# Side-chain changes in a minibinder against a DUF2513 protein

The target was a DUF2513 domain-containing protein from Burkholderiaceae.

Target sequence: MKRNMDLLRELMLKLEVLPVPTTTFRMIHGHEDEVRIDGYTVEEIDYHLSLLDQAGFIHAGGLDFGMGIDIGGTAFRGLTWAGHDFIDSVRSKDVWDQTKVAAAKVGGFTVDILVTAAKAYVQRKFTEFLSGPH

Starting binder sequence: MSAREQRIIDLREAILAFQLYIERLEGTAKNDPDKEQRRVSRELAIKSKRRLRRAQRMLAETLAQ

The two are predicted to dock like this:
């Protein structure tokens, strides 16, 4: 299954506001309304939730279930610091769209490239604002 | 902390998480306006109850060690 960066961003936006109990984790499956996104299958959503954990953007594990427990989903505990930095960098649709254009020109979509491109775009817009119409 | 102590903590966390999830699933199964959501939630509640019972058995076994 191919990684989709738009889906990762949309999932992060949904997960950021999802309440999680302080004493345990929240079980999440791709069928649930809180993480459903039109145009993506349940399987795609569940796969991308696992990718967010692998990328270090959410805490979705950290437990040893080698004891034979199949939890049957994503054990969501919250966004990581890096997850917050990512979503804060690309929350704006304009920033996100420009970040994708920049990443495509360098032939890759890694977290580091996307965050770097987002920060560079925002910095350029701020510099243009300070300089006026030029 | 020993591996046994960490296992007990992890099992207690999982048991609580399954209990909360089952409660949410049963609410959806009863009250969701979408028929397919009700059906899927009933199926997941059944599966989650089996997982809960397994975790509870494992906790009891670990405590008995």
């Amino acid at each position: 299954m191919k990684r989709n960066m738009d889906l990762l961003r949309e999932l992060m936006l949904k997960l950021e506001v999802l309440p999680v109990p302080t004493t345990t984790f929240r079980m999440i499956h791709g069928h649930e309304d809180e993480v459903r996104i039109d145009g993506y299958t349940v399987e795609e959503i569940d796969y991308h939730l696992s990718l967010l954990d692998q990328a270090g953007f959410i805490h979705a594990g950290g437990l040893d279930f080698g004891m034979g427990i199949d939890i049957g989903g994503t054990a969501f505990r919250g966004l990581t610091w890096a997850g917050h930095d990512f979503i804060d960098s690309v929350r704006s649709k304009d920033v996100w769209d420009q970040t994708k254009v920049a990443a495509a020109k360098v032939g890759g979509f890694t977290v580091d490239i996307l965050v770097t491109a987002a920060k560079a775009y925002v910095q350029r817009k701020f510099t243009e604002f300070l300089s006026g119409p030029h | 902390m020993s591996a046994r102590e960490q296992r007990i903590i992890d099992l207690r966390e999982a048991i609580l998480a399954f209990q909360l999830y089952i409660e949410r699933l049963e609410g959806t199964a009863k009250n969701d306006p979408d028929k397919e959501q009700r059906r899927v939630s009933r199926e997941l509640a059944i599966k989650s109850k089996r997982r809960l019972r397994r975790a509870q058995r494992m906790l009891a076994e670990t405590l008995a060690q």

Every structure and every effect described here came from computational prediction of the interface, not from measurement.

## Variant 1: F18->L

There was reason to expect that F18->L made binding neither stronger nor weaker. In the binder's first helix, F18 had rested against the hydrophobic target residues M27, I69 and I71. Leucine only grazed target L63, and binder R24 stopped packing against target R26. The contacts did not explain why these losses were tolerated. The starting design remained the current lead.

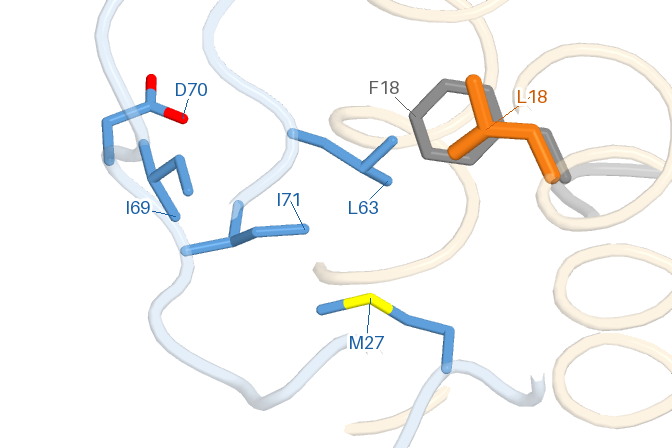
F18->L, with the old side chain in gray, the new one in orange, and target M27, L63, I69, D70 and I71 in blue. Only one of the repeated predictions is pictured each time, with dashes for its possible hydrogen bonds; the discussion ignores those that don't recur across predictions.

## Variant 2: E13->I

Predicted engagement of the target by the E13->I variant waned sharply. E13, in the first helix, had formed a salt bridge with target R77 and a backbone hydrogen bond to target T24. With isoleucine, the binder could not be placed reliably, and the change was dropped. A hydrocarbon side chain cannot pair with arginine, so the missing charge was a plausible cause.

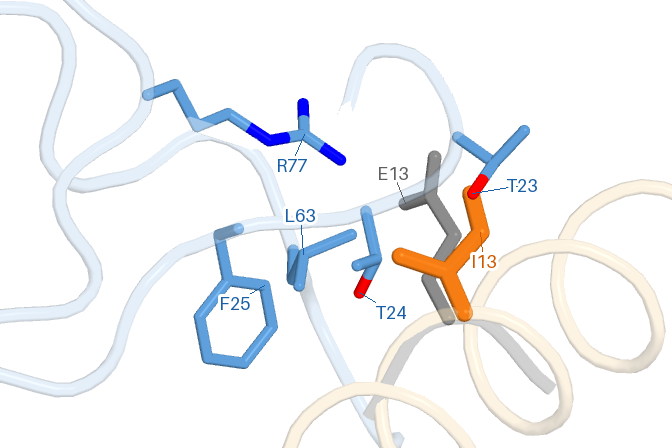
E13->I, shown with target T23, T24, F25, L63 and R77.

## Variant 3: R7->L

In this binder, R7->L did not appreciably alter modelled binding. Near the start of the first helix, arginine had leaned on target M67, whereas leucine met target F65. Binder Y21 also lost its hydrogen bond to target H29. One nonpolar contact seemed to substitute for another, and the current lead was kept.

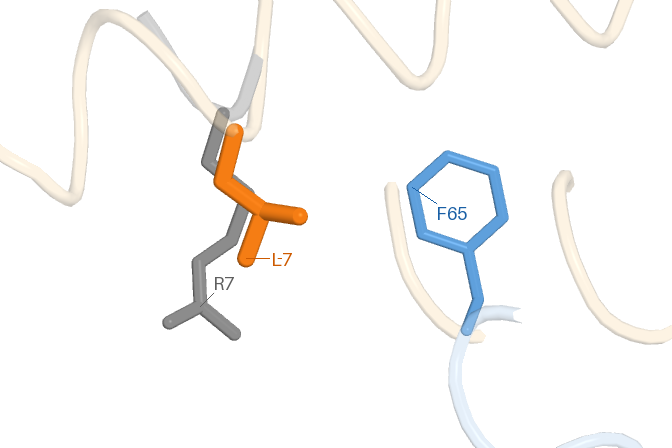
R7->L beside target F65, with the old binder superimposed on the new pose.

## Variant 4: L25->I

For the L25->I variant, computed binding was on par with that of the current lead. L25, in the first helix, had only brushed target H31, and isoleucine made no consistent contact. With so little direct contact at stake, exchanging the two isomers apparently mattered little. The change was not kept.

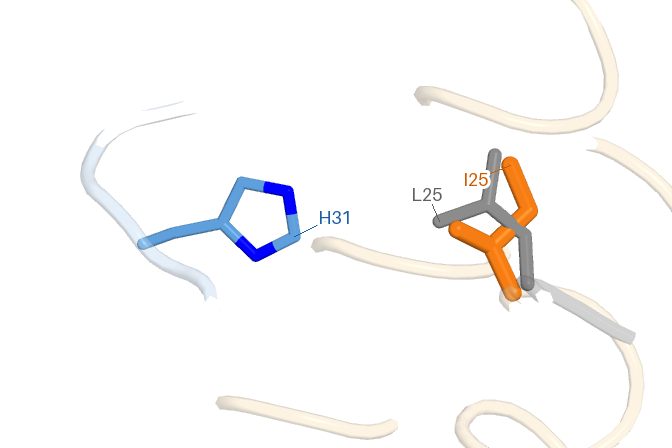
L25->I, shown with target H31.

## Variant 5: R24->K

Introduced into this binder, R24->K was predicted to be neutral for binding. The first-helix arginine had packed against the like-charged target R26, hydrogen-bonded to the backbone of target M27 and formed a salt bridge with target E32. Lysine stayed near R26 without the packing or the hydrogen bond, but paired with both target E32 and E34, while binder Y21 gained a hydrogen bond to E32. Gains probably offset losses, and arginine was retained.

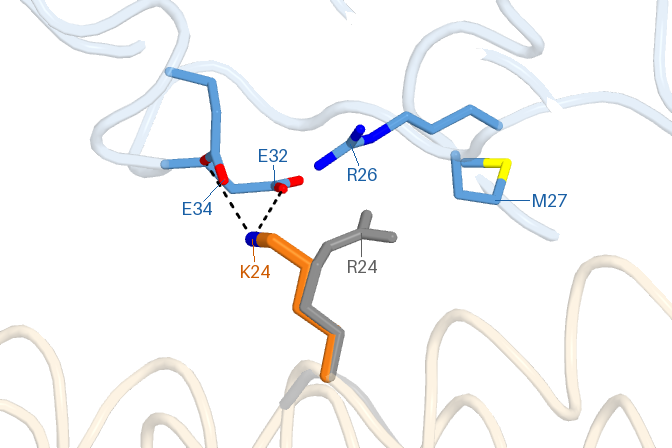
R24->K among target R26, M27, E32 and E34.

## Variant 6: R51->L

There was reason to expect that R51->L made binding weaker. From the second helix, R51 had lain against target D70 and I71, holding D70 through a salt bridge and a hydrogen bond to its backbone. The variant adopted a different pose, with leucine against target Q123 and F126. Those contacts described another binding arrangement, so they said little about how a nonpolar residue would suit the original site. The change was rejected.

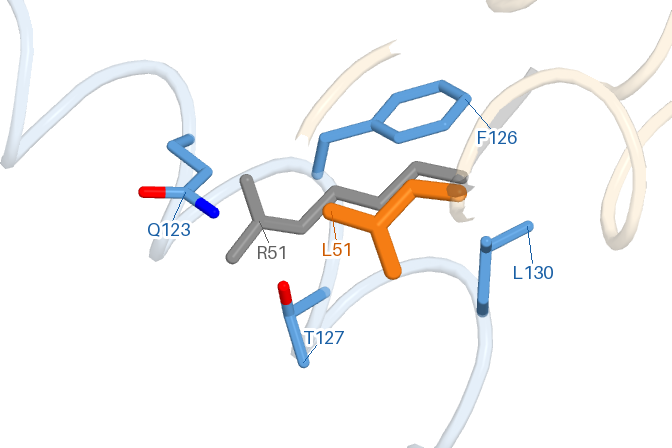
R51->L with target Q123, F126, T127 and L130, the old binder superimposed on the new pose.

## Variant 7: F18->I

Modelled engagement of the target by the F18->I variant waned. Packing against target M27, I69 and I71 gave way to no lasting contact, and binder Y21 lost its hydrogen bond to target H29. Because leucine had been tolerated, shape was a likelier cause than size: isoleucine branches next to the backbone, which restricts its orientation in a helix. Phenylalanine stayed.

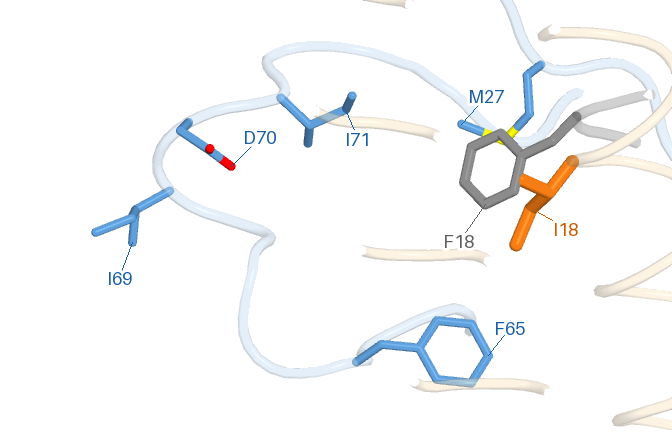
F18->I, shown with target M27, F65, I69, D70 and I71.

## Variant 8: F18->A

In this binder, F18->A greatly reduced predicted binding. No dependable pose emerged, and the change was discarded. Alanine's single methyl group was presumably too short to cover the surface formed by target M27, I69 and I71. Together, the substitutions at this position suggested a need for nonpolar bulk of a suitable shape, though not strictly for an aromatic ring.

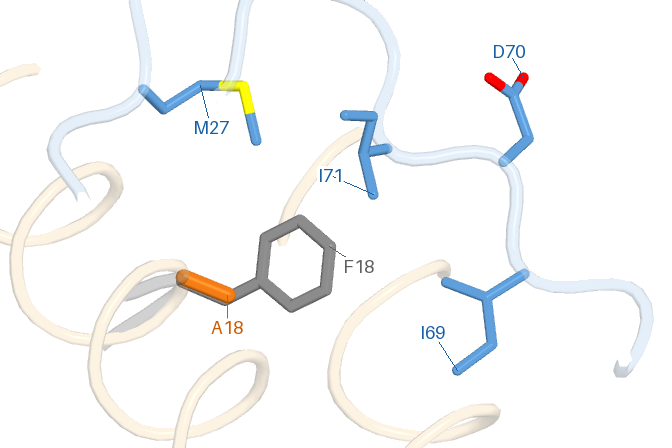
F18->A with target M27, I69, D70 and I71, the variant superimposed on the earlier design's pose.

## Variant 9: E13->W

For the E13->W variant, computed binding was far weaker than that of the current lead. Glutamate had linked the binder to target T24 and R77, but tryptophan left the binder's placement uncertain. Both an aliphatic and an aromatic replacement had now fared badly, which supported the inference that the charge pair with R77 mattered. Glutamate was retained.

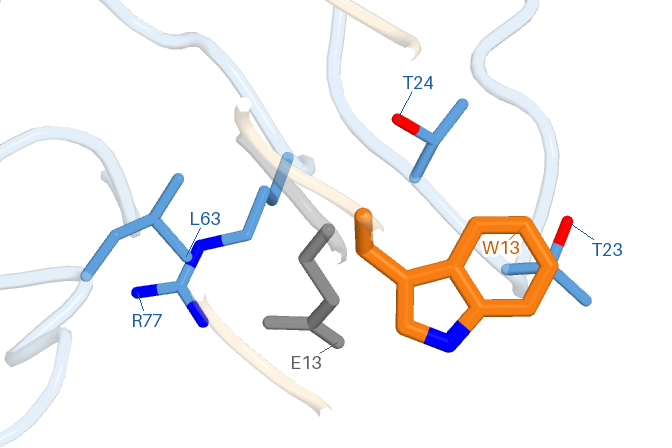
E13->W, shown with target T23, T24, L63 and R77.

## Variant 10: Y21->I

Introduced into this binder, Y21->I was a major setback for predicted binding. The first-helix tyrosine had packed against target M27 and H29 and hydrogen-bonded to H29. The variant gave no trustworthy pose and was set aside. Isoleucine lacks both the broad ring and the hydroxyl group, and this single change could not show which loss counted for more.

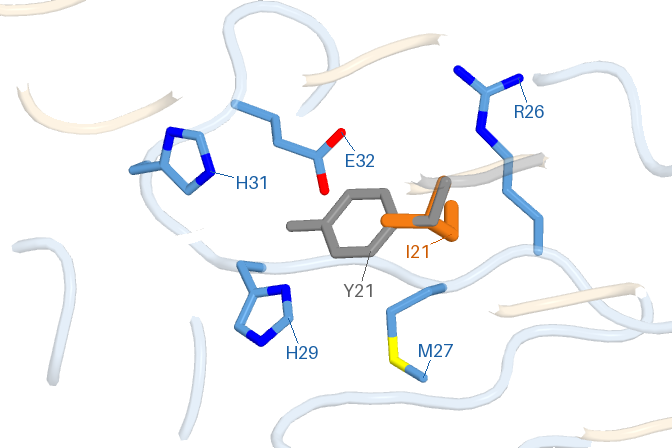
Y21->I with target R26, M27, H29, H31 and E32, the variant superimposed on the earlier design's pose.

## Variant 11: Q37->Y

There was reason to expect that Q37->Y left binding about as strong as before. Early in the second helix, glutamine had hydrogen-bonded to the side chain and backbone of target H31. Tyrosine instead packed against target H31 and R36. Binder S41 gained a hydrogen bond to H31 as binder L44 lost its packing there, and binder R51 and R54 settled against target I69. The rearrangement appeared to be an even trade and was not carried forward.

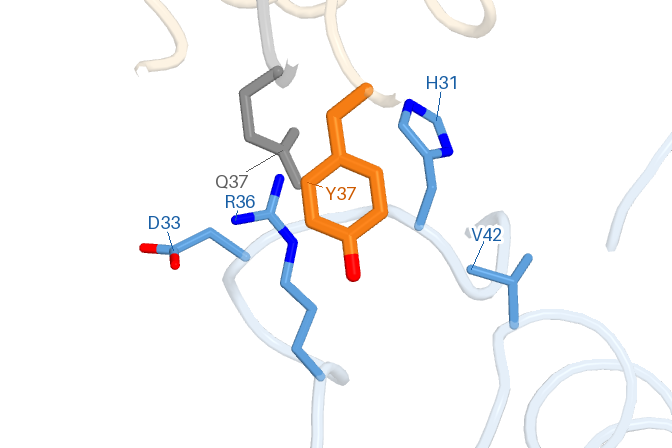
Q37->Y among target H31, D33, R36 and V42.

## Variant 12: M58->R

Predicted engagement of the target by the M58->R variant persisted essentially unchanged. Late in the second helix, methionine had touched target M67 and I69. Arginine kept only the M67 contact, and binder R24 no longer packed against target R26. The aliphatic stem of arginine may have stood in for methionine. The current lead was unchanged.

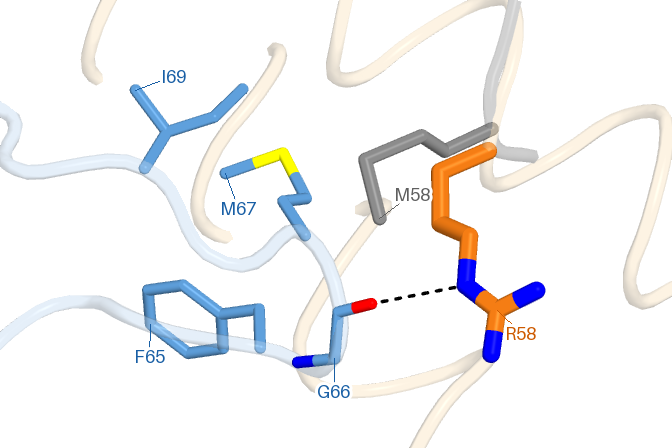
M58->R, shown with target F65, G66, M67 and I69.

## Variant 13: A55->L

In this binder, A55->L boosted modelled binding. The second-helix alanine had scarcely reached target I69, whereas leucine nestled against F65 and M67 in the same target loop. Binder A17 also gained a backbone hydrogen bond to target T24. The longer side chain probably buried hydrophobic surface that alanine had left uncovered. This variant became the current lead.

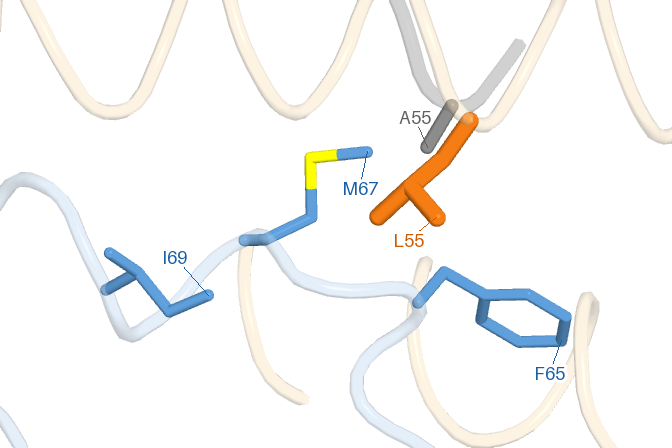
A55->L beside target F65, M67 and I69.

## Variant 14: R51->V

For the R51->V variant, computed binding was stronger than that of the current lead, and the change was kept alongside L55. Arginine had packed against target D70 and formed a salt bridge with it. Valine contacted target M67 instead, while binder R54 took over the salt bridge and binder F18 gained packing against target F25.

The binder thus seemed to add nonpolar contact without leaving D70 unpaired. Leucine had done poorly here, but it was tested before A55->L, so either side-chain shape or the altered background could have accounted for the difference.

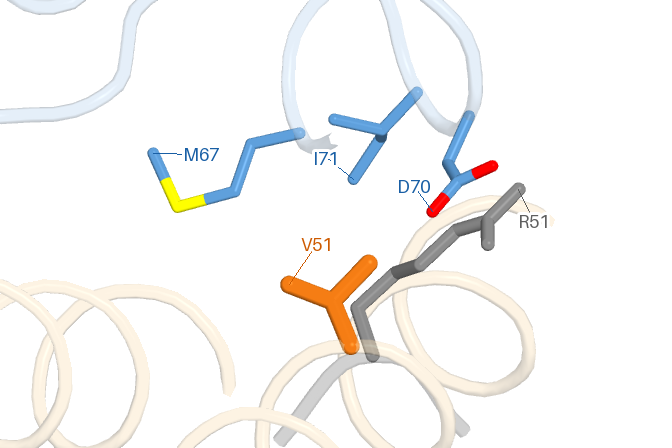
R51->V, shown with target M67, D70 and I71.

## Variant 15: L25->N

Introduced into this binder, L25->N was an improvement for predicted binding and joined the current lead. Asparagine, like leucine, only skimmed target H31, and the differences lay elsewhere. Binder Y21 moved its hydrogen bond from target H29 to the backbone of target G72, binder L44 packed against G72, and binder S41 hydrogen-bonded to target H31. Binder A17 lost its bond to target T24, and binder F18 its contact with target F25. The benefit was probably indirect, arising from the way the helices sat on the target.

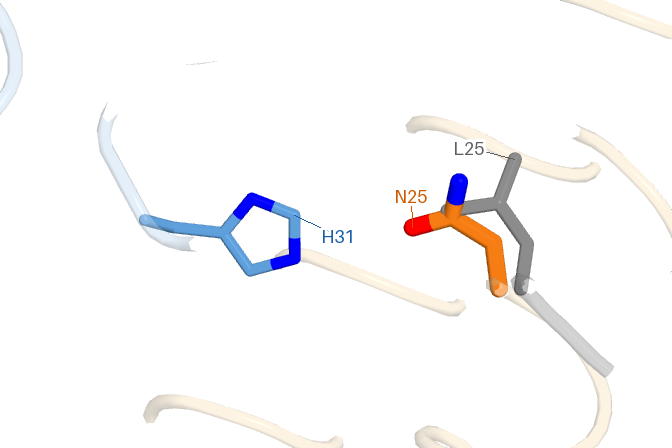
L25->N beside target H31.

## Variant 16: N25->T

There was reason to expect that N25->T made binding much weaker. Threonine lost even the light touch on target H31, and the newly formed contacts of binder Y21, S41 and L44 disappeared. Y21 returned to target H29, and binder A17 regained its bond to target T24. Polarity alone was evidently insufficient, and asparagine's shape may have supported the arrangement around target G72. Asparagine was retained.

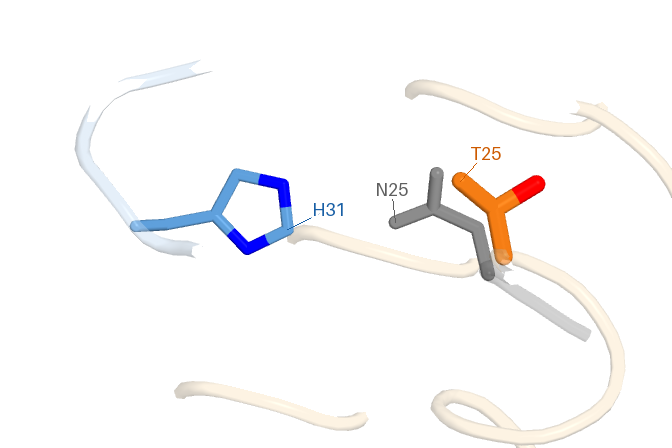
N25->T, shown with target H31.

## Variant 17: F18->I

With F18->I made in the current lead, modelled engagement of the target waned. Phenylalanine had rested on target M27 and I71, whereas isoleucine met target M67. Binder Y21 and L44 lost their contacts with target G72, and binder K47 lost its salt bridge to target D70. New contacts from binder A17, Y21 and V51 to target T24, I71 and D70, respectively, apparently did not compensate. Isoleucine had now been disfavored in both backgrounds, and phenylalanine stayed.

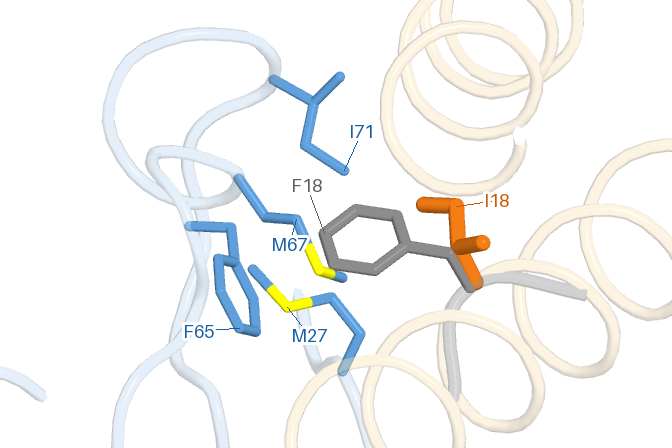
F18->I among target M27, F65, M67 and I71.

## The final design

The best design was variant 15, which carried L25->N/R51->V/A55->L. It had a confidently modelled interface and was predicted to bind far better than the starting design.

Final binder sequence: MSAREQRIIDLREAILAFQLYIERNEGTAKNDPDKEQRRVSRELAIKSKRVLRRLQRMLAETLAQ

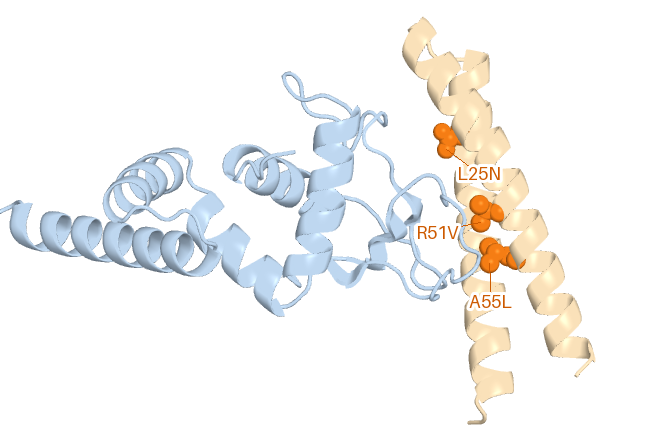
The whole final complex, with the target in pale blue, the binder in pale orange and the side chains that differ from the start as orange spheres.

## What the target wanted from a binder

On the binder's first helix, the predictions favored glutamate at position 13 to pair with target R77, a bulky nonpolar residue such as phenylalanine at 18 to cover target M27 and I71, and tyrosine at 21 to combine packing with hydrogen bonding. Asparagine was preferred at 25, despite making little direct contact.

On the second helix, they favored leucine at 55 and, with that in place, valine at 51. In the final model these lay against target F65 and I71, respectively, while binder K47 paired with target D70. Binder positions 7, 24, 37 and 58 each tolerated the one alternative tried, without gain.

The predictions argued against hydrophobic replacements for binder E13, alanine at 18, isoleucine at 18 or 21, threonine at 25 and, at least in the starting background, leucine at 51.